Substitutions in a nanobody against NblA

The target is the phycobilisome degradation protein NblA from Cyanobacteriota.

Target sequence: MKPSQVIFPKFPVKQIAKRIIHMRQITRIDQQLFMSALLAKASLSLEEQTLVQEIYDGLNRGLIRVVE

Starting nanobody, numbered sequentially along the chain: QVQLQESGGGLVQAGGSLRLSCAASGRTDSIIIMGWFRQAPGKEREFVAAIMWSGDLSYDADSVKGRFAISRDNAKNTVYLQMNSLKPEDTAVYYCAALRMRRVGGQPDMDNYWGQGTQVTVSS

In silico complex, binder last:
């Protein structure tokens, strides 16, 4: 079986990413959905990839808080 | 161009422990997340754990919480999955995955990579 053919439910990456950026916070539930979807790369649009880059940069710079 | 090599799988009795390793090689400087998925016979592949390459952000799935721990060694571009208190239901092929993110012409360029998998079998 090819690992790249993993089937996951469609993940609302855009909706969750926008909430994380707006709130400056990433919750445990957000982490599960965010990390699993990104590792599987479930058909991310350029817009979604840009939002992910913004979240990653914000986490690196301490601008987004990790919460429970 | 990232290659992932898993190791550390095998046969273990229930209650035992194993430590899986996944070494990344090639263009590893832009890896932002690494993690583990598993697939048991007759089941869909499920997310196990992941860790971001910067910050202290990691996550492990509820089914393994308190028993498995993900960690990383940045100098070796390697992530580990410490699996304790193993149960027969943990039997699966474990796959390492990585997400690389870089900018090409000012635009994000993301690719994911998968290892070939390592078998973990937990006997009663």
């Amino acid at each position: 079986m090819k690992p790249s053919q993993v089937i996951f439910p469609k993940f609302p990456v855009k909706q969750i990413a926008k909430r994380i950026i707006h709130m400056r916070q990433i919750t445990r539930i957000d982490q599960q959905l965010f990390m699993s979807a990104l590792l599987a790369k479930a058909s991310l649009s350029l817009e979604e990839q840009t939002l992910v880059q913004e979240i990653y940069d914000g986490l690196n710079r301490g601008l987004i808080r990790v919460v429970e | 161009q990232v290659q992932l090599q898993e190791s550390g799988g095998g046969l273990v009795q229930a209650g035992g422990s194993l430590r899986l390793s996944c070494a990344a090689s090639g263009r590893t400087d832009s890896i932002i997340i690494m993690g583990w998925f598993r697939q048991a016979p007759g089941k869909e592949r499920e997310f196990v754990a992941a860790i971001m390459w910067s910050g202290d952000l990691s996550y492990d799935a509820d089914s393994v919480k308190g028993r498995f721990a993900i960690s990383r060694d940045n100098a070796k571009n390697t992530v580990y999955l410490q699996m304790n208190s193993l149960k027969p239901e943990d039997t699966a092929v474990y796959y390492c995955a990585a997400l690389r993110m870089r900018r090409v012409g000012g635009q994000p360029d993301m690719d994911n990579y998968w290892g070939q998998g390592t078998q973990v079998t937990v006997s009663s």

Nothing here is measured; all structures and outcomes are computed predictions.

1. The leucine 57 to tyrosine variant of the binder is predicted to lose affinity. In CDR2, Leu57 rests against the target's Gln31, Met35 and Val66, whereas tyrosine keeps only Val66. Binder Ile33 also loses target Leu38. A branched aliphatic side chain probably fits here better than a long ring, and the starting design remains the incumbent.

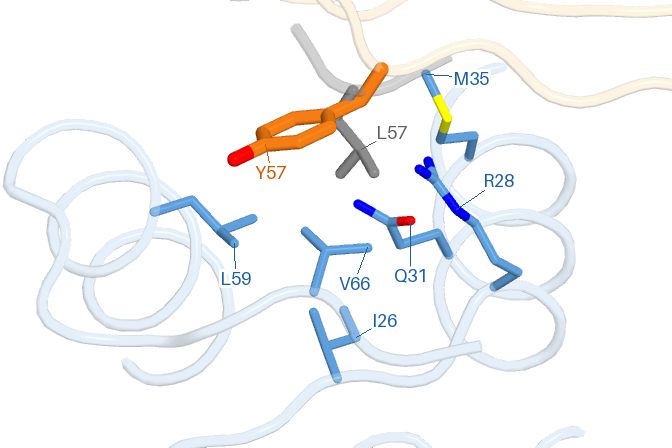
Leucine 57 to tyrosine, with the old side chain gray, the new one orange, and target residues including Gln31, Met35 and Val66 blue. In every panel, a dashed line is a polar contact in that particular model; the text follows the consensus of the predictions, so the two can differ.

2. With serine 54 to alanine in place, the binder is expected to bind better. This CDR2 serine hydrogen bonds to the target's Tyr56 and Asn60, while alanine nestles against both and against target Leu59. Nonpolar contact may be worth more here than hydrogen bonds that water can also supply. Ala54 is carried forward.

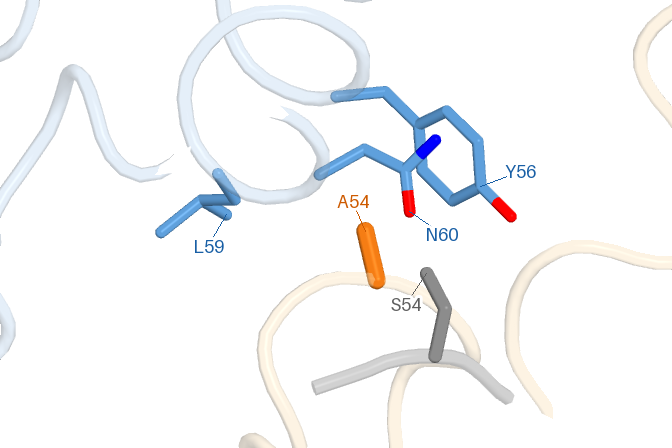
Serine 54 to alanine, beside target Tyr56, Leu59 and Asn60.

3. Should the binder carry alanine 50 to valine, alanine 54 to tryptophan and asparagine 112 to phenylalanine, its predicted affinity falls sharply. In the incumbent, the two CDR2 alanines touch target Met35 and the Tyr56 patch respectively, and CDR3's Asn112 hydrogen bonds to target Leu39's backbone. All three replacements are bulkier, but no reliable complex emerges, so crowding is only a guess.

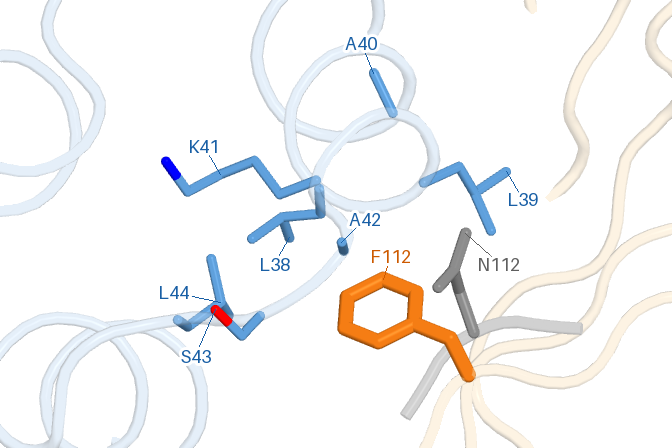
Asparagine 112 to phenylalanine, near target Leu38 through Leu44.

4. For leucine 57 to arginine, tyrosine 59 to histidine, leucine 99 to isoleucine and aspartate 109 to arginine, the computed outcome against the incumbent is a large loss. Binder position 57 gives up target Gln31 and Met35. His59 of the binder touches both but abandons target Arg28 and the hydrogen bond to Gln32. In CDR3, Ile99 adds target Leu39 and Arg109 stays peripheral, so the CDR2 changes look the likelier cause.

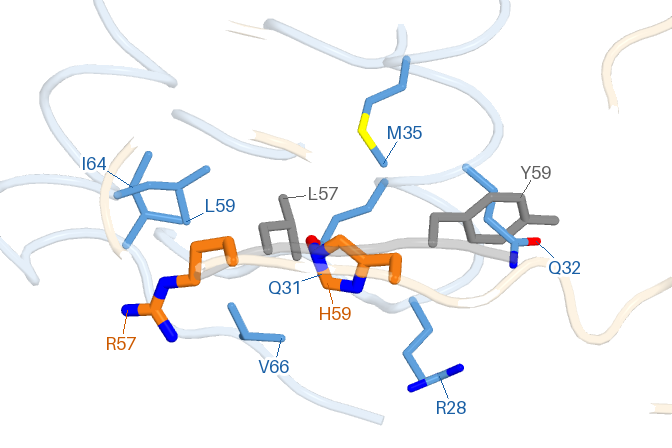
Tyrosine 59 to histidine and leucine 57 to arginine, near target Arg28, Gln31, Gln32 and Val66.

5. Combining alanine 54 to tryptophan, tyrosine 59 to arginine, methionine 101 to glutamine and proline 108 to alanine leaves a much weaker predicted binder. The replaced CDR2 and CDR3 residues span the site, touching target Arg28, Leu46 and Tyr56 among others. The design cannot be placed with confidence, so its contacts offer no explanation.

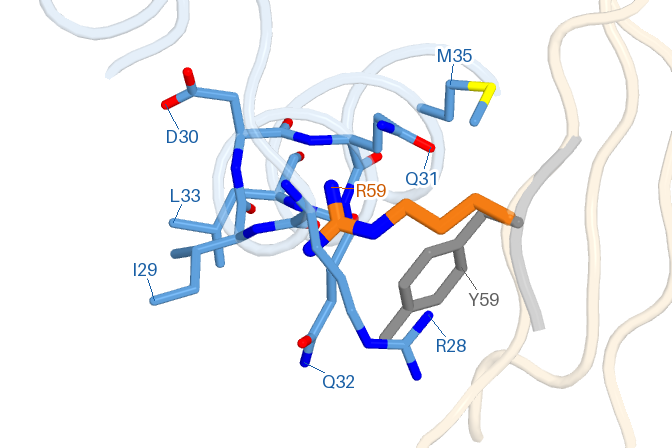
Tyrosine 59 to arginine, overlaid on the earlier design's pose near target Arg28, Gln31 and Gln32.

6. The design with serine 58 to tyrosine, alanine 98 to methionine and leucine 99 to phenylalanine keeps about the same modelled affinity. Binder positions 58 and 98 remain marginal. In CDR3, Phe99 extends beyond target Leu38 to Leu39, Leu44 and Val52, but contacts with target Ala40, Tyr56 and Asn60 lapse elsewhere, perhaps cancelling the benefit. The incumbent stays.

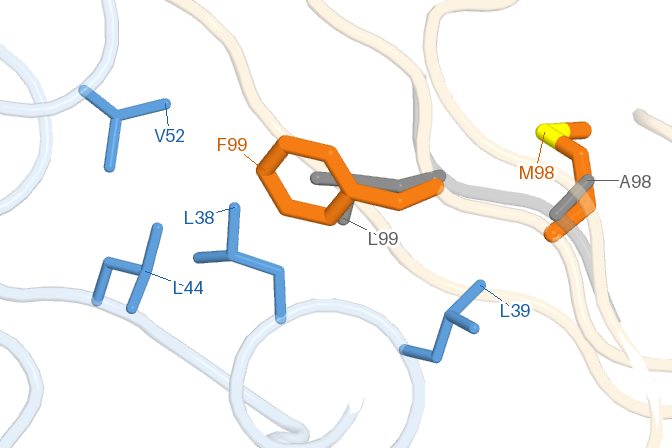
Leucine 99 to phenylalanine and alanine 98 to methionine, near target Leu38, Leu39, Leu44 and Val52.

7. With glycine 55 to leucine, the binder is expected to bind worse. The new CDR2 side chain reaches target Leu59, which glycine only grazes, yet binder Trp53, Ala54 and Leu57 lose target Tyr56, Asn60 and Gln31 respectively. The loop may need glycine's small size or backbone freedom.

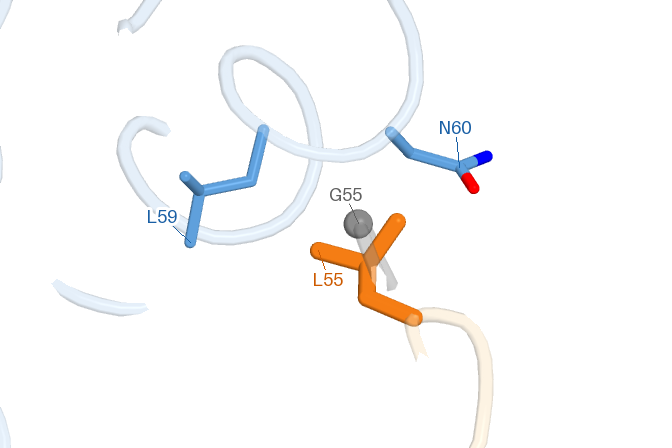
Glycine 55 to leucine, beside target Leu59 and Asn60.

8. Should the binder carry isoleucine 33 to leucine, methionine 34 to serine, tryptophan 53 to lysine and leucine 99 to alanine, its predicted affinity rises. CDR1's Leu33 keeps target Met35 and Leu39 and takes over Leu38 from the shortened binder residue 99. Binder Ser34 stays marginal, and Lys53 largely releases target Tyr56. Leu33 may suit this hydrophobic patch better, though its effect is not isolated. All four substitutions enter the new incumbent.

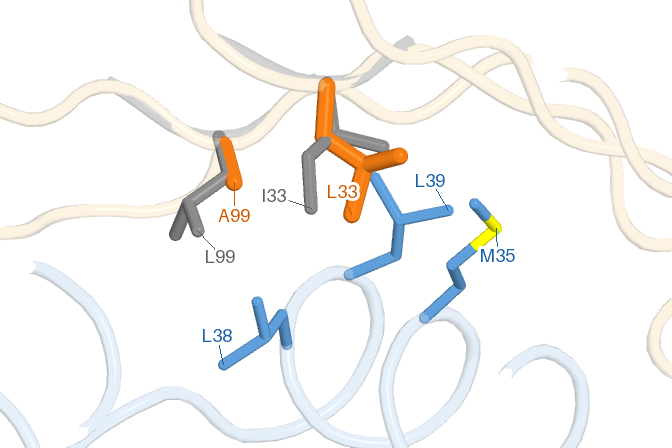
Isoleucine 33 to leucine and leucine 99 to alanine, near target Met35, Leu38 and Leu39.

9. For leucine 57 to tyrosine, serine 58 to glycine and proline 108 to leucine, the predicted result is a heavy loss. The incumbent's Pro108 lays CDR3 against target Leu46 and Gln49, and its Ser58 is peripheral. The tyrosine is already unfavorable alone, but without a trustworthy pose the blame cannot be divided.

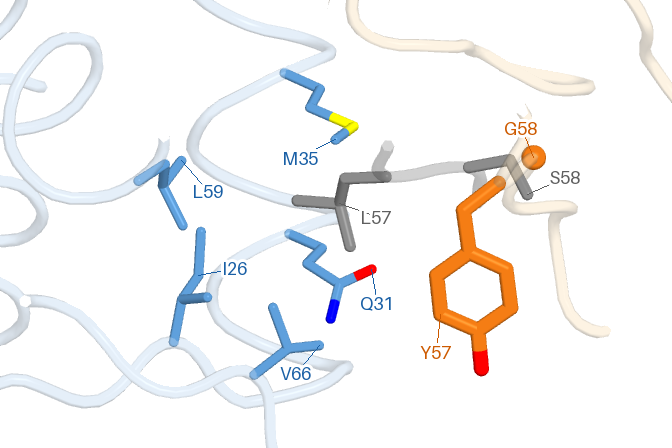
Leucine 57 to tyrosine and serine 58 to glycine, overlaid on the earlier pose near target Gln31, Met35 and Val66.

10. Together, serine 58 to asparagine, alanine 97 to leucine, alanine 99 to serine and arginine 103 to lysine make a far weaker binder in the prediction. The binder's Asn58 gains a backbone hydrogen bond to target Arg28, Leu97 retains target Leu39, Ser99 stays marginal and Lys103 meets target Gln53. However, framework Phe47 loses target Gln32 and Met35. Extra bulk at 97 might shift how the binder sits.

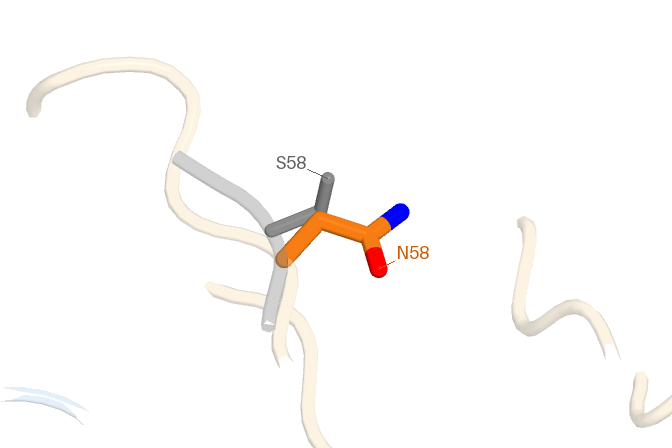
Serine 58 to asparagine, with no target residue near enough to show.

11. The lysine 53 to serine variant is predicted to keep its affinity. Both CDR2 residues merely brush target Tyr56, which suggests that lysine's length and charge contribute little. The incumbent retains Lys53.

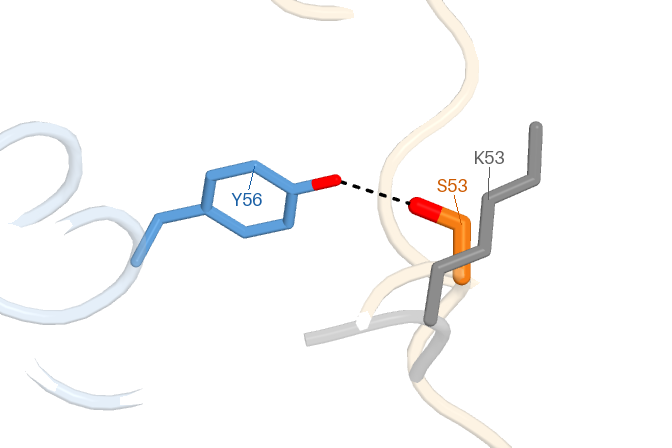
Lysine 53 to serine, beside target Tyr56.

12. With glycine 35 to alanine, methionine 52 to glycine, tyrosine 59 to asparagine and alanine 97 to glycine, the binder is expected to bind far worse. In the incumbent, Gly35 skims target Leu39, while Met52, Tyr59 and Ala97 meet target Tyr56, Gln32 and Leu39 respectively. Trimming those three plausibly removes useful surface, although there is no dependable pose to check.

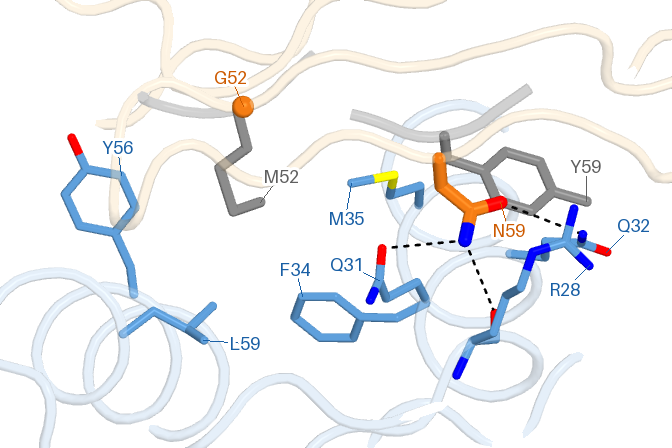
Tyrosine 59 to asparagine and methionine 52 to glycine, near target Arg28, Gln32, Met35 and Tyr56.

13. Should the binder carry serine 34 to threonine, leucine 57 to valine, methionine 101 to glutamate and methionine 110 to phenylalanine, its computed affinity drops steeply. The binder's Thr34, Val57 and Phe110 reproduce the old contacts. CDR3's Glu101, however, loses target Tyr56 and scarcely reaches Gln53, making the loss of methionine's packing the leading suspect.

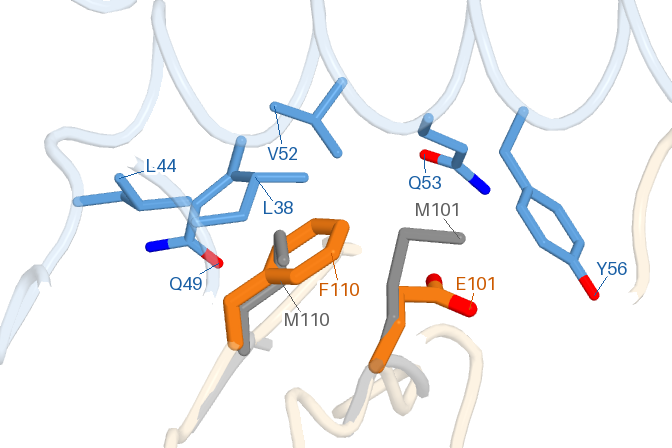
Methionine 110 to phenylalanine and methionine 101 to glutamate, near target Gln49, Val52, Gln53 and Tyr56.

14. For isoleucine 32 to asparagine, serine 34 to tyrosine and methionine 110 to leucine, the modelled outcome is a large loss. The two CDR1 positions keep their partners, though position 32 now presents a polar group to target Tyr56. In CDR3, Leu110 leaves target Leu44 and Val52, and its backbone hydrogen bond moves from target Gln49 to Lys41. Framework contacts with target Arg28 also vanish, including Asp62's salt bridge, suggesting a wider shift.

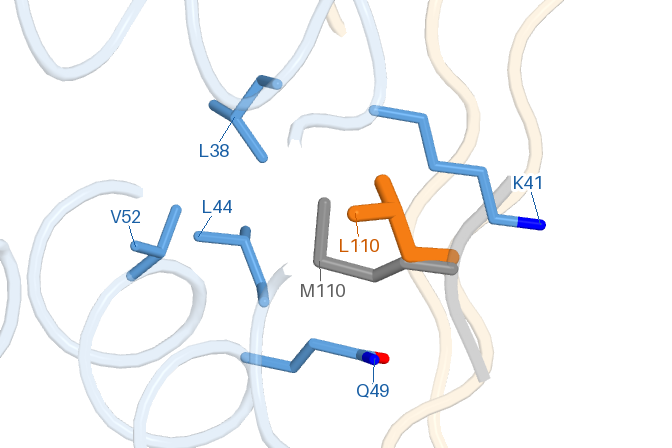
Methionine 110 to leucine, near target Lys41, Leu44, Gln49 and Val52.

15. Methionine 101 to threonine leaves a much weaker predicted binder. Methionine stretches from CDR3 to target Gln53 and Tyr56, whereas threonine makes no lasting contact. A long, flexible, nonpolar side chain seems necessary, which would also fit the glutamate result in design 13.

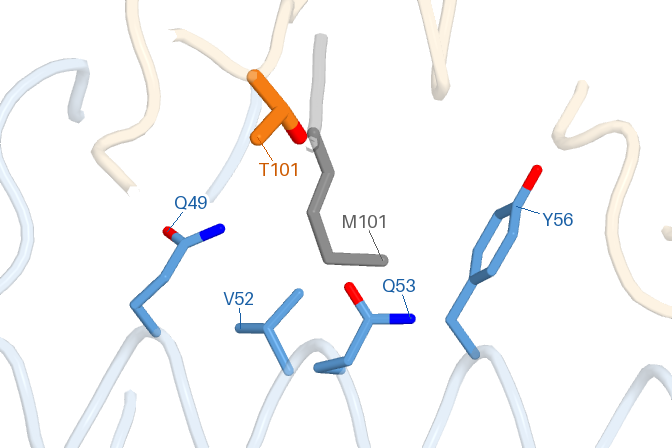
Methionine 101 to threonine, near target Gln53 and Tyr56.

16. The design with alanine 50 to methionine, leucine 57 to tyrosine, tyrosine 59 to serine and arginine 103 to histidine is predicted to lose a great deal of affinity. The incumbent's three CDR2 residues cover the target helix from Arg28 to Met35, while its Arg103 is peripheral. Disturbing that cover is a reasonable explanation, but the new binding geometry is unresolved.

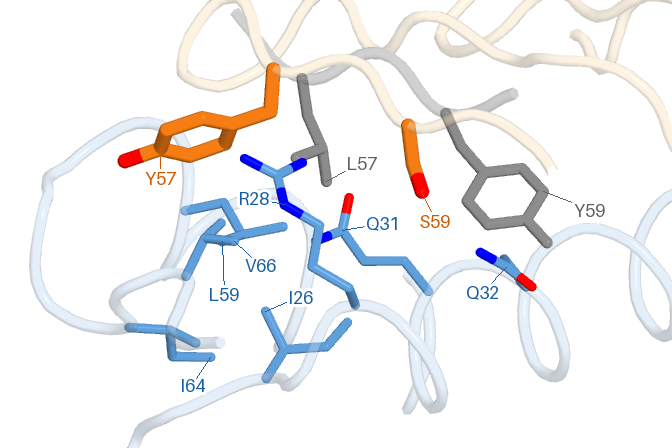
Leucine 57 to tyrosine and tyrosine 59 to serine, near target Arg28, Gln31, Gln32 and Val66.

17. With alanine 54 to proline, the binder is expected to bind much worse. Proline touches the same target Tyr56, Leu59 and Asn60, so its own contacts do not explain the result. Its ring may distort CDR2: binder Met52 trades target Tyr56 for Leu59, and framework Phe47 loses target Met35.

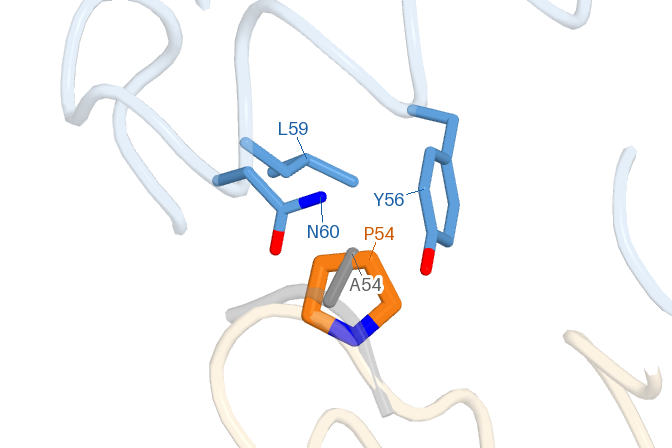
Alanine 54 to proline, beside target Tyr56, Leu59 and Asn60.

18. Should the binder carry arginine 103 to isoleucine, aspartate 109 to asparagine and aspartate 111 to asparagine, its predicted affinity rises. Before and after, CDR3 positions 103 and 109 only graze target Gln53 and Gln49, and 111 has no stable partner. Binder Asn112 gains a hydrogen bond to target Lys41's backbone. Removing the charges may help the loop settle, though direct contacts explain little. All three are carried forward.

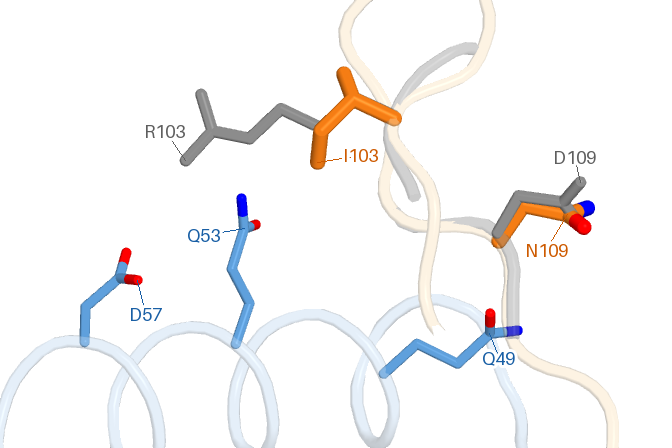
Arginine 103 to isoleucine and aspartate 109 to asparagine, near target Gln49, Gln53 and Asp57.

19. For serine 58 to threonine, the predicted outcome against the incumbent is a wash. Either CDR2 residue hardly reaches target Gln31, so the added methyl group probably has nothing to engage. Serine stays.

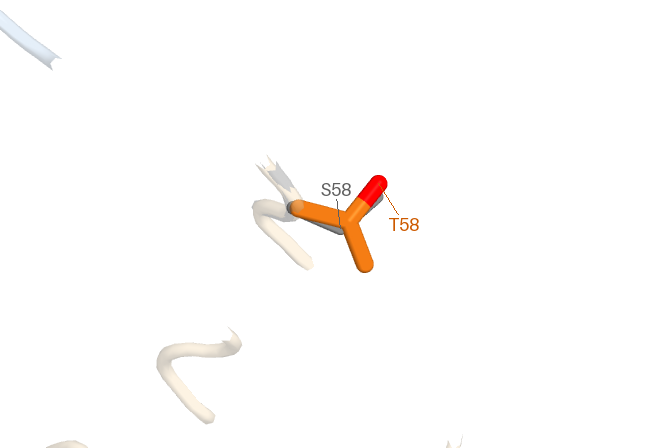
Serine 58 to threonine, with no target residue close enough to draw.

The best design is number 18, which includes the substitutions from designs 2 and 8 and is predicted to bind far better than the start, in a confidently modelled complex.

Final sequence: QVQLQESGGGLVQAGGSLRLSCAASGRTDSIILSGWFRQAPGKEREFVAAIMKAGDLSYDADSVKGRFAISRDNAKNTVYLQMNSLKPEDTAVYYCAAARMRIVGGQPNMNNYWGQGTQVTVSS

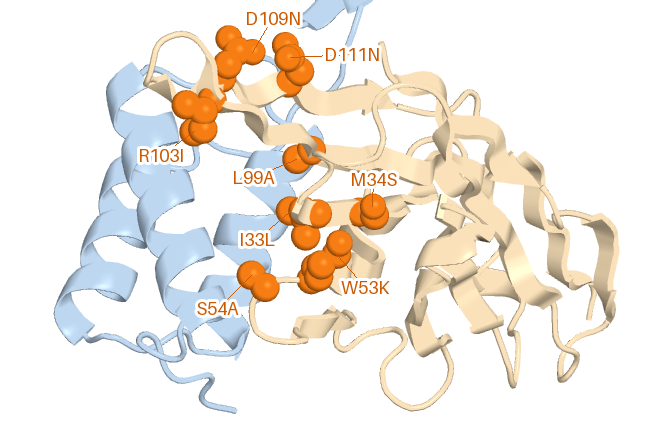
The final complex, with the target pale blue, the binder pale orange and side chains that differ from the start as orange spheres.

So what does NblA want? The predictions favor hydrophobic cover for its Met35, Leu38 and Leu39, supplied by binder Leu33, Phe37, Phe47, Ala50 and Ala97. Around target Tyr56, they favor a long nonpolar Met101 and a small Ala54, supported by binder Ile32 and Met52. Near target Arg28 to Gln32, they favor keeping the binder's aliphatic Leu57, aromatic Tyr59 and acidic Asp62. In CDR3, Pro108 and Met110 cover the region around target Gln49, Asn112 hydrogen bonds to target backbone, and neutral residues at 103, 109 and 111 are favored as a set.

On the binder, the predictions argue against proline at 54, leucine at 55, tyrosine at 57 and threonine at 101. Bulk at 50, 54 or 97 also looks risky, though that evidence comes only from combined substitutions. Modest changes at 53 and 58 are tolerated, and a new contact is unlikely to help if it costs neighboring residues theirs.